# Minibinder interface with Stage V sporulation protein AE

Target, Stage V sporulation protein AE from Bacillota (possibly a single domain): MAKKRVIVVTDGDGRAKAAARQAARNLGLHYIERSAGTPTLTSGAALAAMAKQAPVEPVIVMFDDHGKKGKGLGERALEEFAADPEIEIVGAVAVASNTKSDRPVTVDESVTKEGEVTGGPVGKSGSPEPPGHKRLEGDTVGILSRLEIPKIVGVGDLGKMDSQDAVEKGALITTRAIREILDEQQM

Starting minibinder, 63 residues: SLEEELRDLIDNFHDDIEILRRHARNLRAEGEDDTDVQSFIALAHKWFRRDRAEILAAMEAAQ

Structure prediction before any mutation:
Amino acid sequence: MAKKRVIVVTDGDGRAKAAARQAARNLGLHYIERSAGTPTLTSGAALAAMAKQAPVEPVIVMFDDHGKKGKGLGERALEEFAADPEIEIVGAVAVASNTKSDRPVTVDESVTKEGEVTGGPVGKSGSPEPPGHKRLEGDTVGILSRLEIPKIVGVGDLGKMDSQDAVEKGALITTRAIREILDEQQM
Amino acid sequence: SLEEELRDLIDNFHDDIEILRRHARNLRAEGEDDTDVQSFIALAHKWFRRDRAEILAAMEAAQ
Repeated sequence: MAKKRVIVVTDGDGRAKAAARQAARNLGLHYIERSAGTPTLTSGAALAAMAKQAPVEPVIVMFDDHGKKGKGLGERALEEFAADPEIEIVGAVAVASNTKSDRPVTVDESVTKEGEVTGGPVGKSGSPEPPGHKRLEGDTVGILSRLEIPKIVGVGDLGKMDSQDAVEKGALITTRAIREILDEQQM
Repeated sequence: SLEEELRDLIDNFHDDIEILRRHARNLRAEGEDDTDVQSFIALAHKWFRRDRAEILAAMEAAQ
């Protein structure tokens, strides 16, 4: 059964939307603009339908909860999206935030605000967490552990990170994180 | 606590519905189709009913 390959991004604000758009352009990928929002405003079923109609793979789709305790709209939409048997999530960009969450995620690597790949998590600014830390703290990231995603790349706040991910500079950190997933999946 | 989980669930539900309803109104004001957002609102109600029932059942079992 052929599945539509997707990259999930756990952010949805205006700066993240612009960064994802630029990264998709840089890499020749398709980004579902309607997936942006804080919180997510489009259902998982609708986002899956849009992803399946996209002209290229993988497709970039965003989910965001806006810092809620418990399950927010982003997490609920992602659960519905991932349950579609014709969707395959080949990687995730896990966005760090200052959200007080009890559900951090273990990342396979992160891209720092300097554009370097590191084996551990980063914080909101895109700086590496101290040695011994293995889990990235962020909004909507906890669900990623339950979805059997083969590659999870941590990043700081998309479109920001002390201006290092600014769209005016090419959204280079967002782009690098997505490229890390493409390389791992040989896409 | 289960009581805190229930309060959070109810508060989140009310916030979520208000946000989605506002989005639907904005779409209609722009002349856009809001069918997907109405379906999302229906799903949010369904999730709320299911999750509330689960919490209430857990509270009853703990007594």

The site combined target loops at P39–S43 and K68–G72 with neighbouring helices carrying A46, L73 and R76. The binder's first helix lay against P39, L41, K68 and L73, while its second reached from S43 to R76. All structures and binding effects described here were computed, and none was measured.

Each mutant was built on and compared with the template, the best design up to that point. Substitutions always refer to the binder.

## The two helices across target L73

The predicted effect of D16K with L20I on binding was strongly negative. In the first helix, D16 had formed a salt bridge with target K68, and L20 had rested on target L41 and L73. The mutant docked differently, with K16 pairing with target E57 and I20 grazing V56. Placing lysine opposite lysine plausibly disfavoured the original pose, though the substitutions were not tested separately.

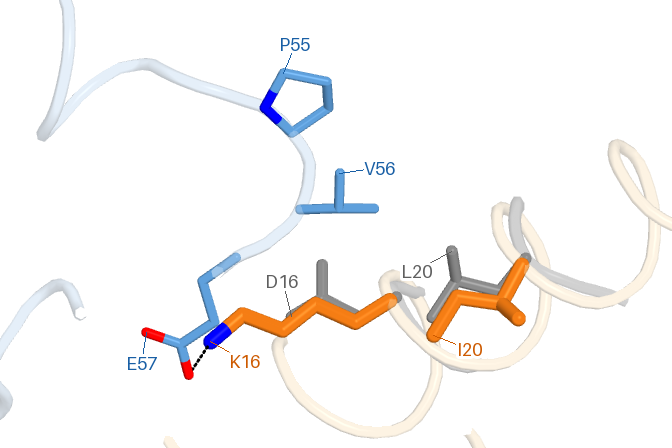
D16K and L20I near target P55, V56 and E57, with the old binder overlaid on the new pose (old side chains gray, new orange, target residues blue). In every panel, a dashed line is a polar contact in that particular model; only those that persist from model to model count as bonds in the text.

With F40Y, in the second helix, the predicted affinity fell. Tyrosine kept phenylalanine's packing against target L41, T42, S43 and L73 and added a hydrogen bond to the L73 backbone. That bond may not have repaid the cost of taking a hydroxyl out of water.

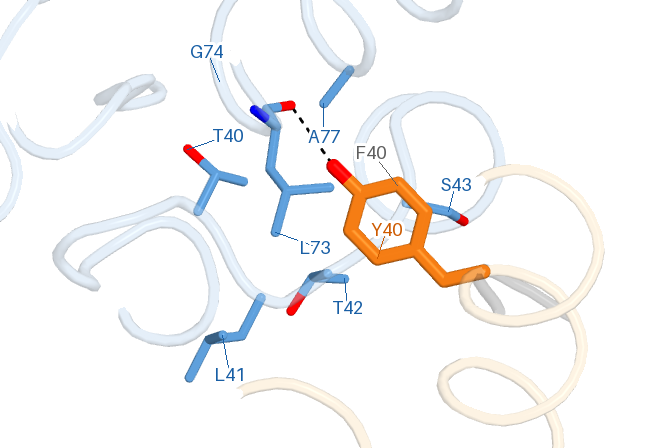
F40Y among target T40–S43, L73, G74 and A77.

Mutant D15S showed essentially no change in computed affinity. In the first helix, a marginal aspartate contact with target K68 became a serine hydrogen bond, apparently an even trade. The template kept D15.

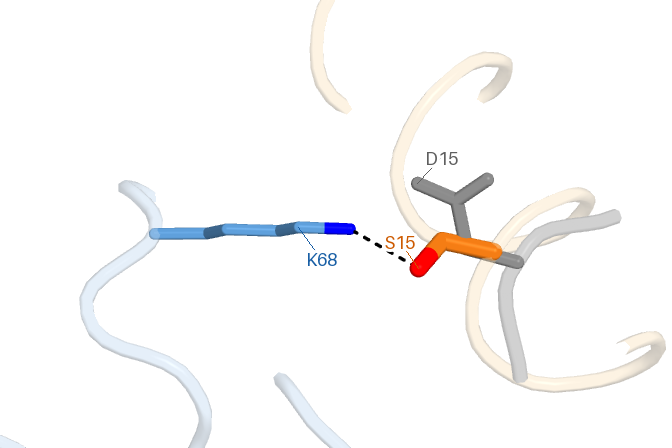
D15S beside target K68.

D16L with W47E was predicted to make the binder far less potent than the template. The substitutions removed the salt bridge to target K68 and the second-helix tryptophan lying on target R76. No reliable pose emerged, so the loss could not be assigned to either.

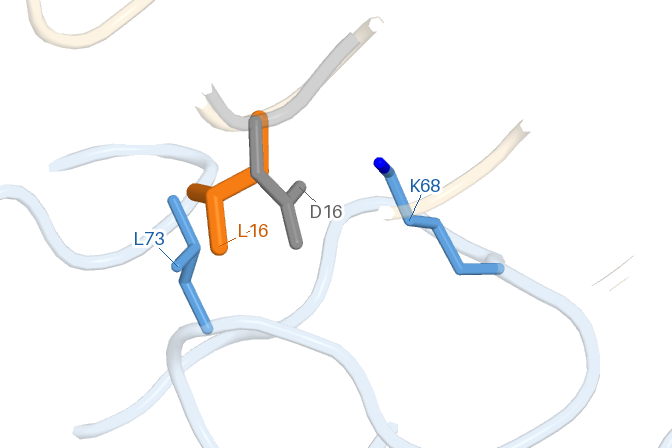
D16L near target K68 and L73, with the mutant overlaid on the template's pose.

## The polar rim

Modelled binding strength for S39R seemed higher than for the template. Serine in the second helix had made no consistent target contact, whereas arginine was long enough to form a salt bridge with target E80, the likely source of the gain. This mutant became the template.

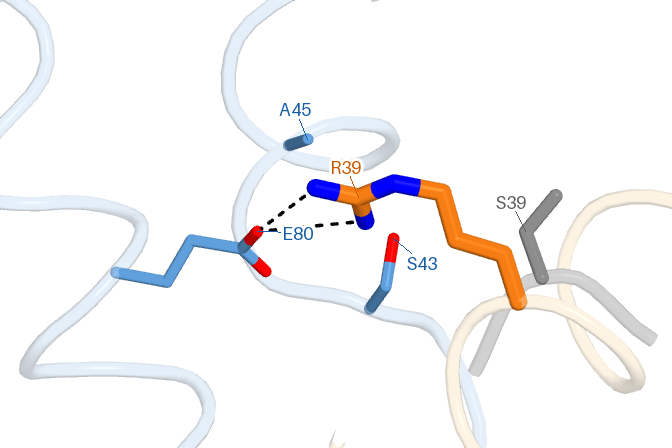
S39R with target S43, A45 and E80.

The computed effect of N12Y on binding was negative. In the first helix, asparagine had hydrogen-bonded to the backbone of target K69 and K71. Tyrosine still lay against target K68 and made a backbone hydrogen bond there, but lost the K69 and K71 bonds. The compact amide probably suited this loop better.

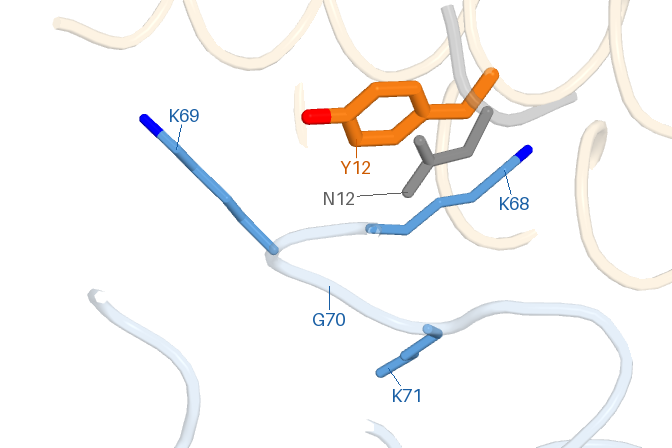
N12Y against the target K68–K71 loop.

With D36N, the predicted affinity fell sharply. The second-helix aspartate had hydrogen-bonded to both the side chain and backbone of target S43, while asparagine only brushed A46. Because the two are similar in size, the site probably needed the carboxylate, a stronger hydrogen-bond acceptor than the amide.

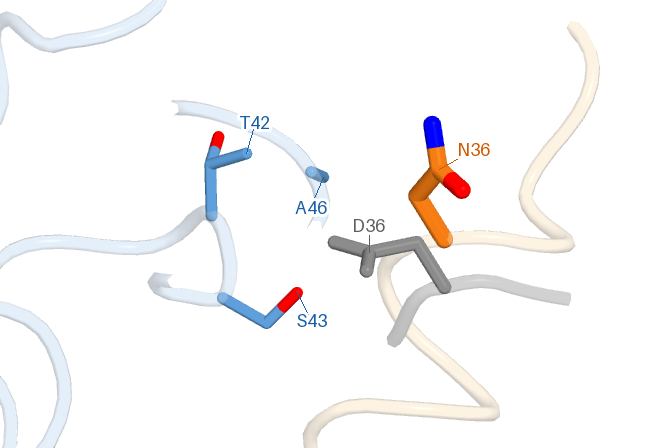
D36N near target T42, S43 and A46.

## The nonpolar centre and its margins

Mutant I19A with L20K showed a large loss in computed affinity. I19 had covered target P39, and L20 had touched L73. The binder moved to another pose, where A19 skimmed target V56 and K20 hydrogen-bonded to the E57 backbone. Shrinking one nonpolar side chain while charging its neighbour presumably undermined the original contact patch.

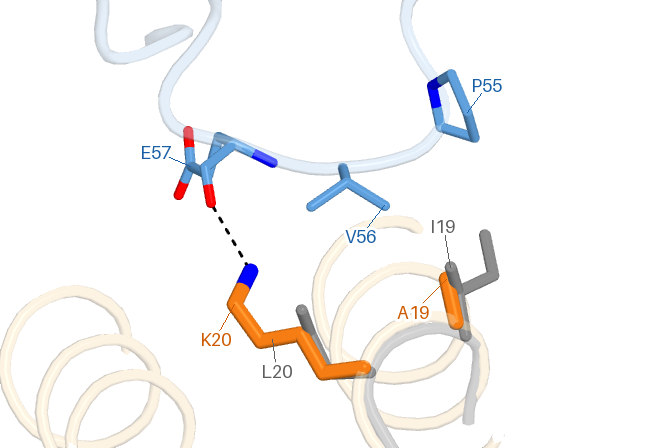
I19A and L20K near target P55, V56 and E57, with the old binder overlaid on the new pose.

F40Y, now on the R39 template, was predicted to render the binder less potent. Tyrosine again kept the packing and bonded to the target L73 backbone. Binder D15 settled against target K68, but D16 lost its salt bridge there. The repeated result suggested that this position preferred an entirely nonpolar ring.

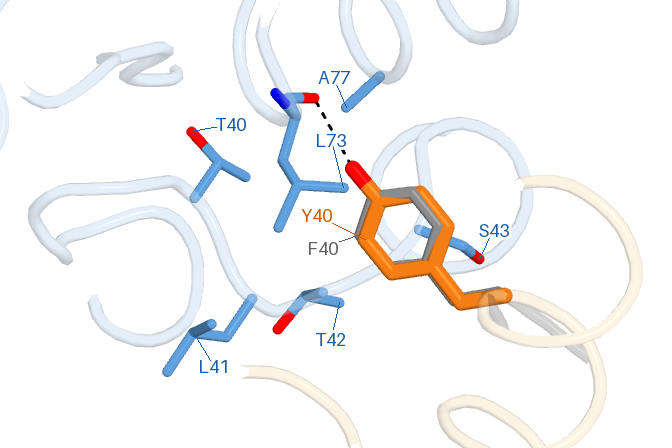
F40Y with target T40–S43, L73 and A77.

Predicted binding strength for L43Y seemed level with the template. The second-helix leucine had only just reached target E80, whereas tyrosine packed against it and hydrogen-bonded to E79. Other contacts appeared, including a salt bridge from binder R50 to target E79, so the contacts did not explain the lack of gain. L43 was retained.

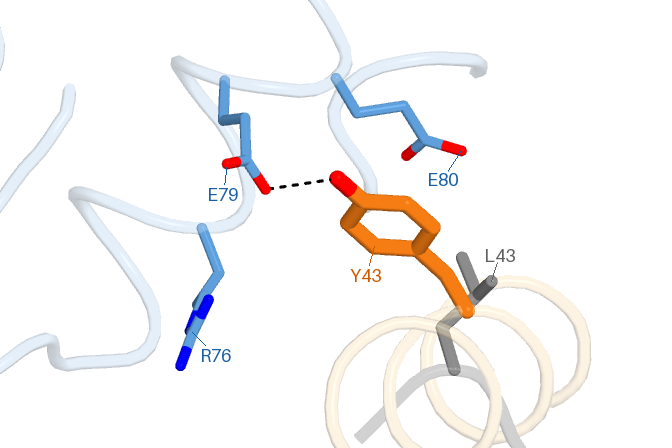
L43Y beside target R76, E79 and E80.

The modelled effect of A44V on binding was positive. Alanine in the second helix had made no lasting contact, and valine just reached target L73. Binder F40 also gained packing on target A77, L20 on L41, and D15 on K68. A little extra nonpolar volume may have helped seat both helices. The template now carried R39 and V44.

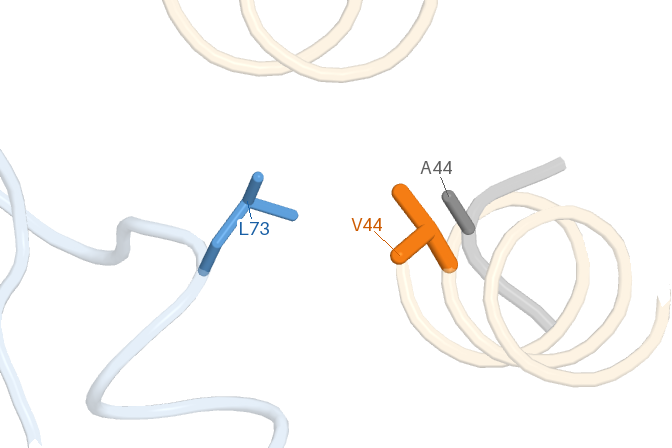
A44V next to target L73.

## Around target L41, S43 and E80

With R39Q and F48Y together, the computed affinity dropped steeply. R39 had hydrogen-bonded to target S43 and paired with E80, while F48 had grazed target R76. Neither replacement held a target contact, and first-helix contacts with target K68 and K71 were also lost. Removing the arginine was the likelier cause, although this mutant could not separate the two.

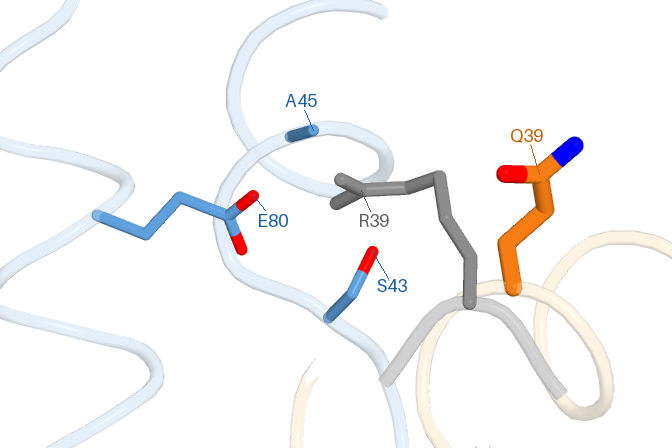
R39Q with target S43, A45 and E80.

Mutant L20E showed a large loss in predicted affinity. Glutamate still lay against target L41 and L73, but the pose shifted, breaking the hydrogen bonds from binder D36 to target S43 and from N12 to K71. Pressing a charge against two leucines probably cost more than new packing by binder V44 and W47 on target L73 could recover.

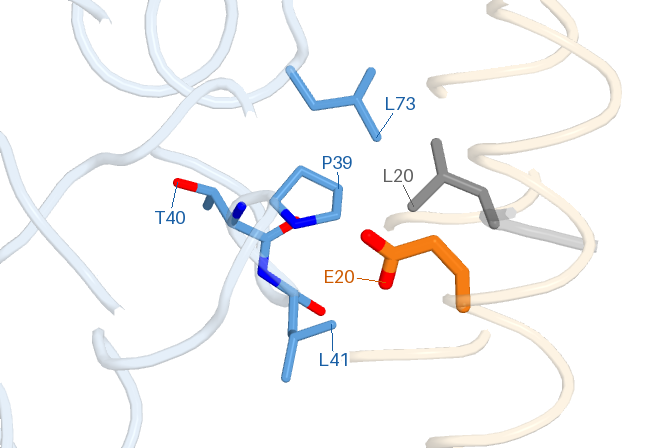
L20E among target P39, T40, L41 and L73.

R39T was predicted to leave the binder much less potent than the template. The short threonine kept neither of arginine's links to target S43 and E80, and binder N12, D16 and D36 also lost contacts. Together with the serine and glutamine results, this suggested that the position benefited from both length and positive charge.

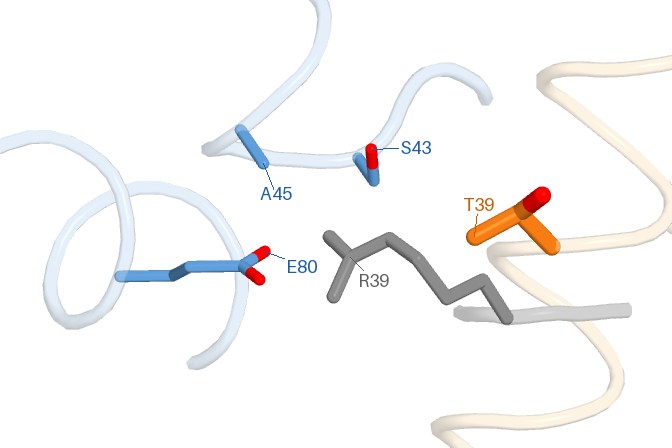
R39T near target S43, A45 and E80.

Computed binding strength for D36P seemed far lower than for the template. Proline could not replace aspartate's hydrogen bonds to target S43 and held no target contact. First-helix contacts with target K68 and K71 also gave way. As with asparagine, the missing carboxylate was a likely cause, and proline may additionally have distorted the helix.

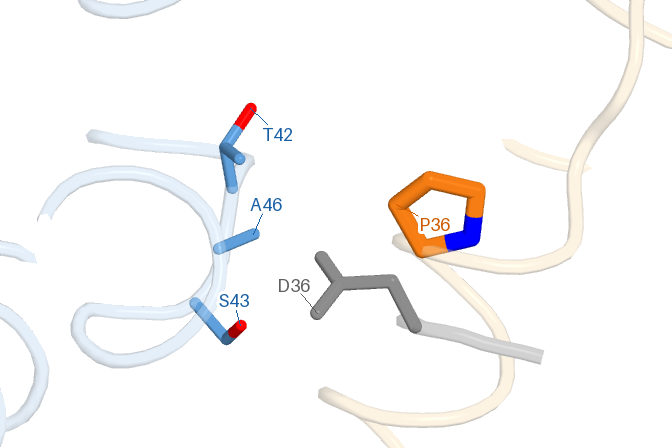
D36P near target T42, S43 and A46.

## The second helix along target R76

The predicted effect of V44W on binding was strongly negative. Valine had lightly touched target L73, whereas tryptophan pressed on G72, L73 and R76. Meanwhile binder F40 lost its contact with target A77, W47 with E79, and D16 its packing on K68. The large ring probably wedged apart surfaces that valine had allowed to meet.

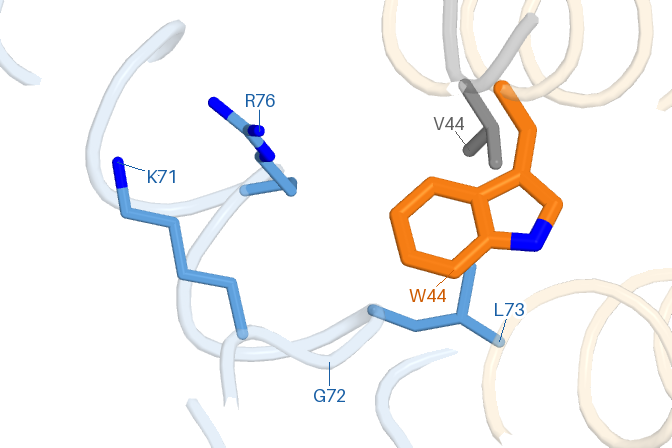
V44W against target K71, G72, L73 and R76.

With W47S and I55L together, the predicted affinity rose. W47 had lain across target R76, E79 and E80, and serine instead hydrogen-bonded to R76. Position 55, further along the second helix, had no consistent target contact before or after, and binder N12 lost its bond to the target K69 backbone. A small polar residue may have suited this charged surface better, but neither substitution was tested alone. Both were carried forward.

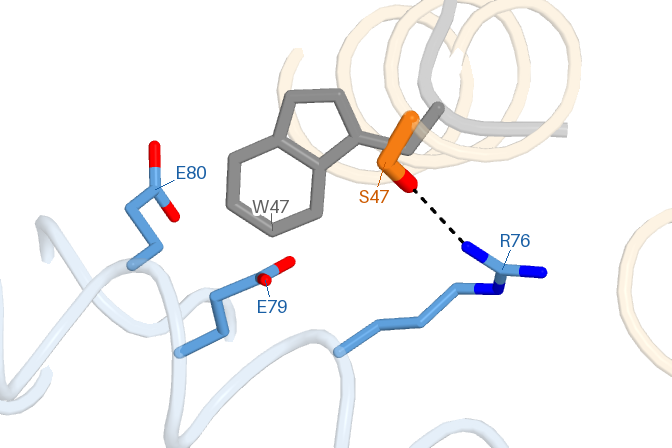
W47S beside target R76, E79 and E80.

## The resulting interface

The best design carried S39R, A44V, W47S and I55L. It had a confidently modelled interface and was predicted to bind far better than the starting design.

Its sequence: SLEEELRDLIDNFHDDIEILRRHARNLRAEGEDDTDVQRFIALVHKSFRRDRAELLAAMEAAQ

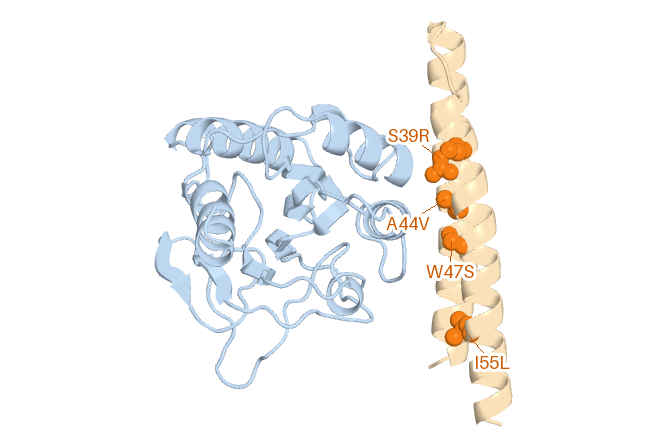
The whole final complex, with the target pale blue, the binder pale orange and side chains that differ from the start as orange spheres.

The predictions favoured a nonpolar centre over target P39, L41, L73 and A77, covered by binder I19, L20 and F40, with H23 alongside. Position 44 did best with a modest nonpolar side chain, valine outperforming both alanine and tryptophan.

Around that centre they favoured specific polar partners: an aspartate at binder position 36 for target S43, an asparagine at 12 for the K71 backbone, and acids at 16 and 51 facing target K68 and K71/R76, respectively. Arginine was preferred at 39, although its salt bridge to target E80 was not among the best design's modelled contacts. Serine at 47 was favoured in combination with L55, while position 15 tolerated serine and 43 tolerated tyrosine.

The predictions argued against a charge at binder position 20, a ring hydroxyl at 40, a large aromatic at 12 or 44, and giving up D36 or R39. Both double mutants that replaced D16 also fared badly.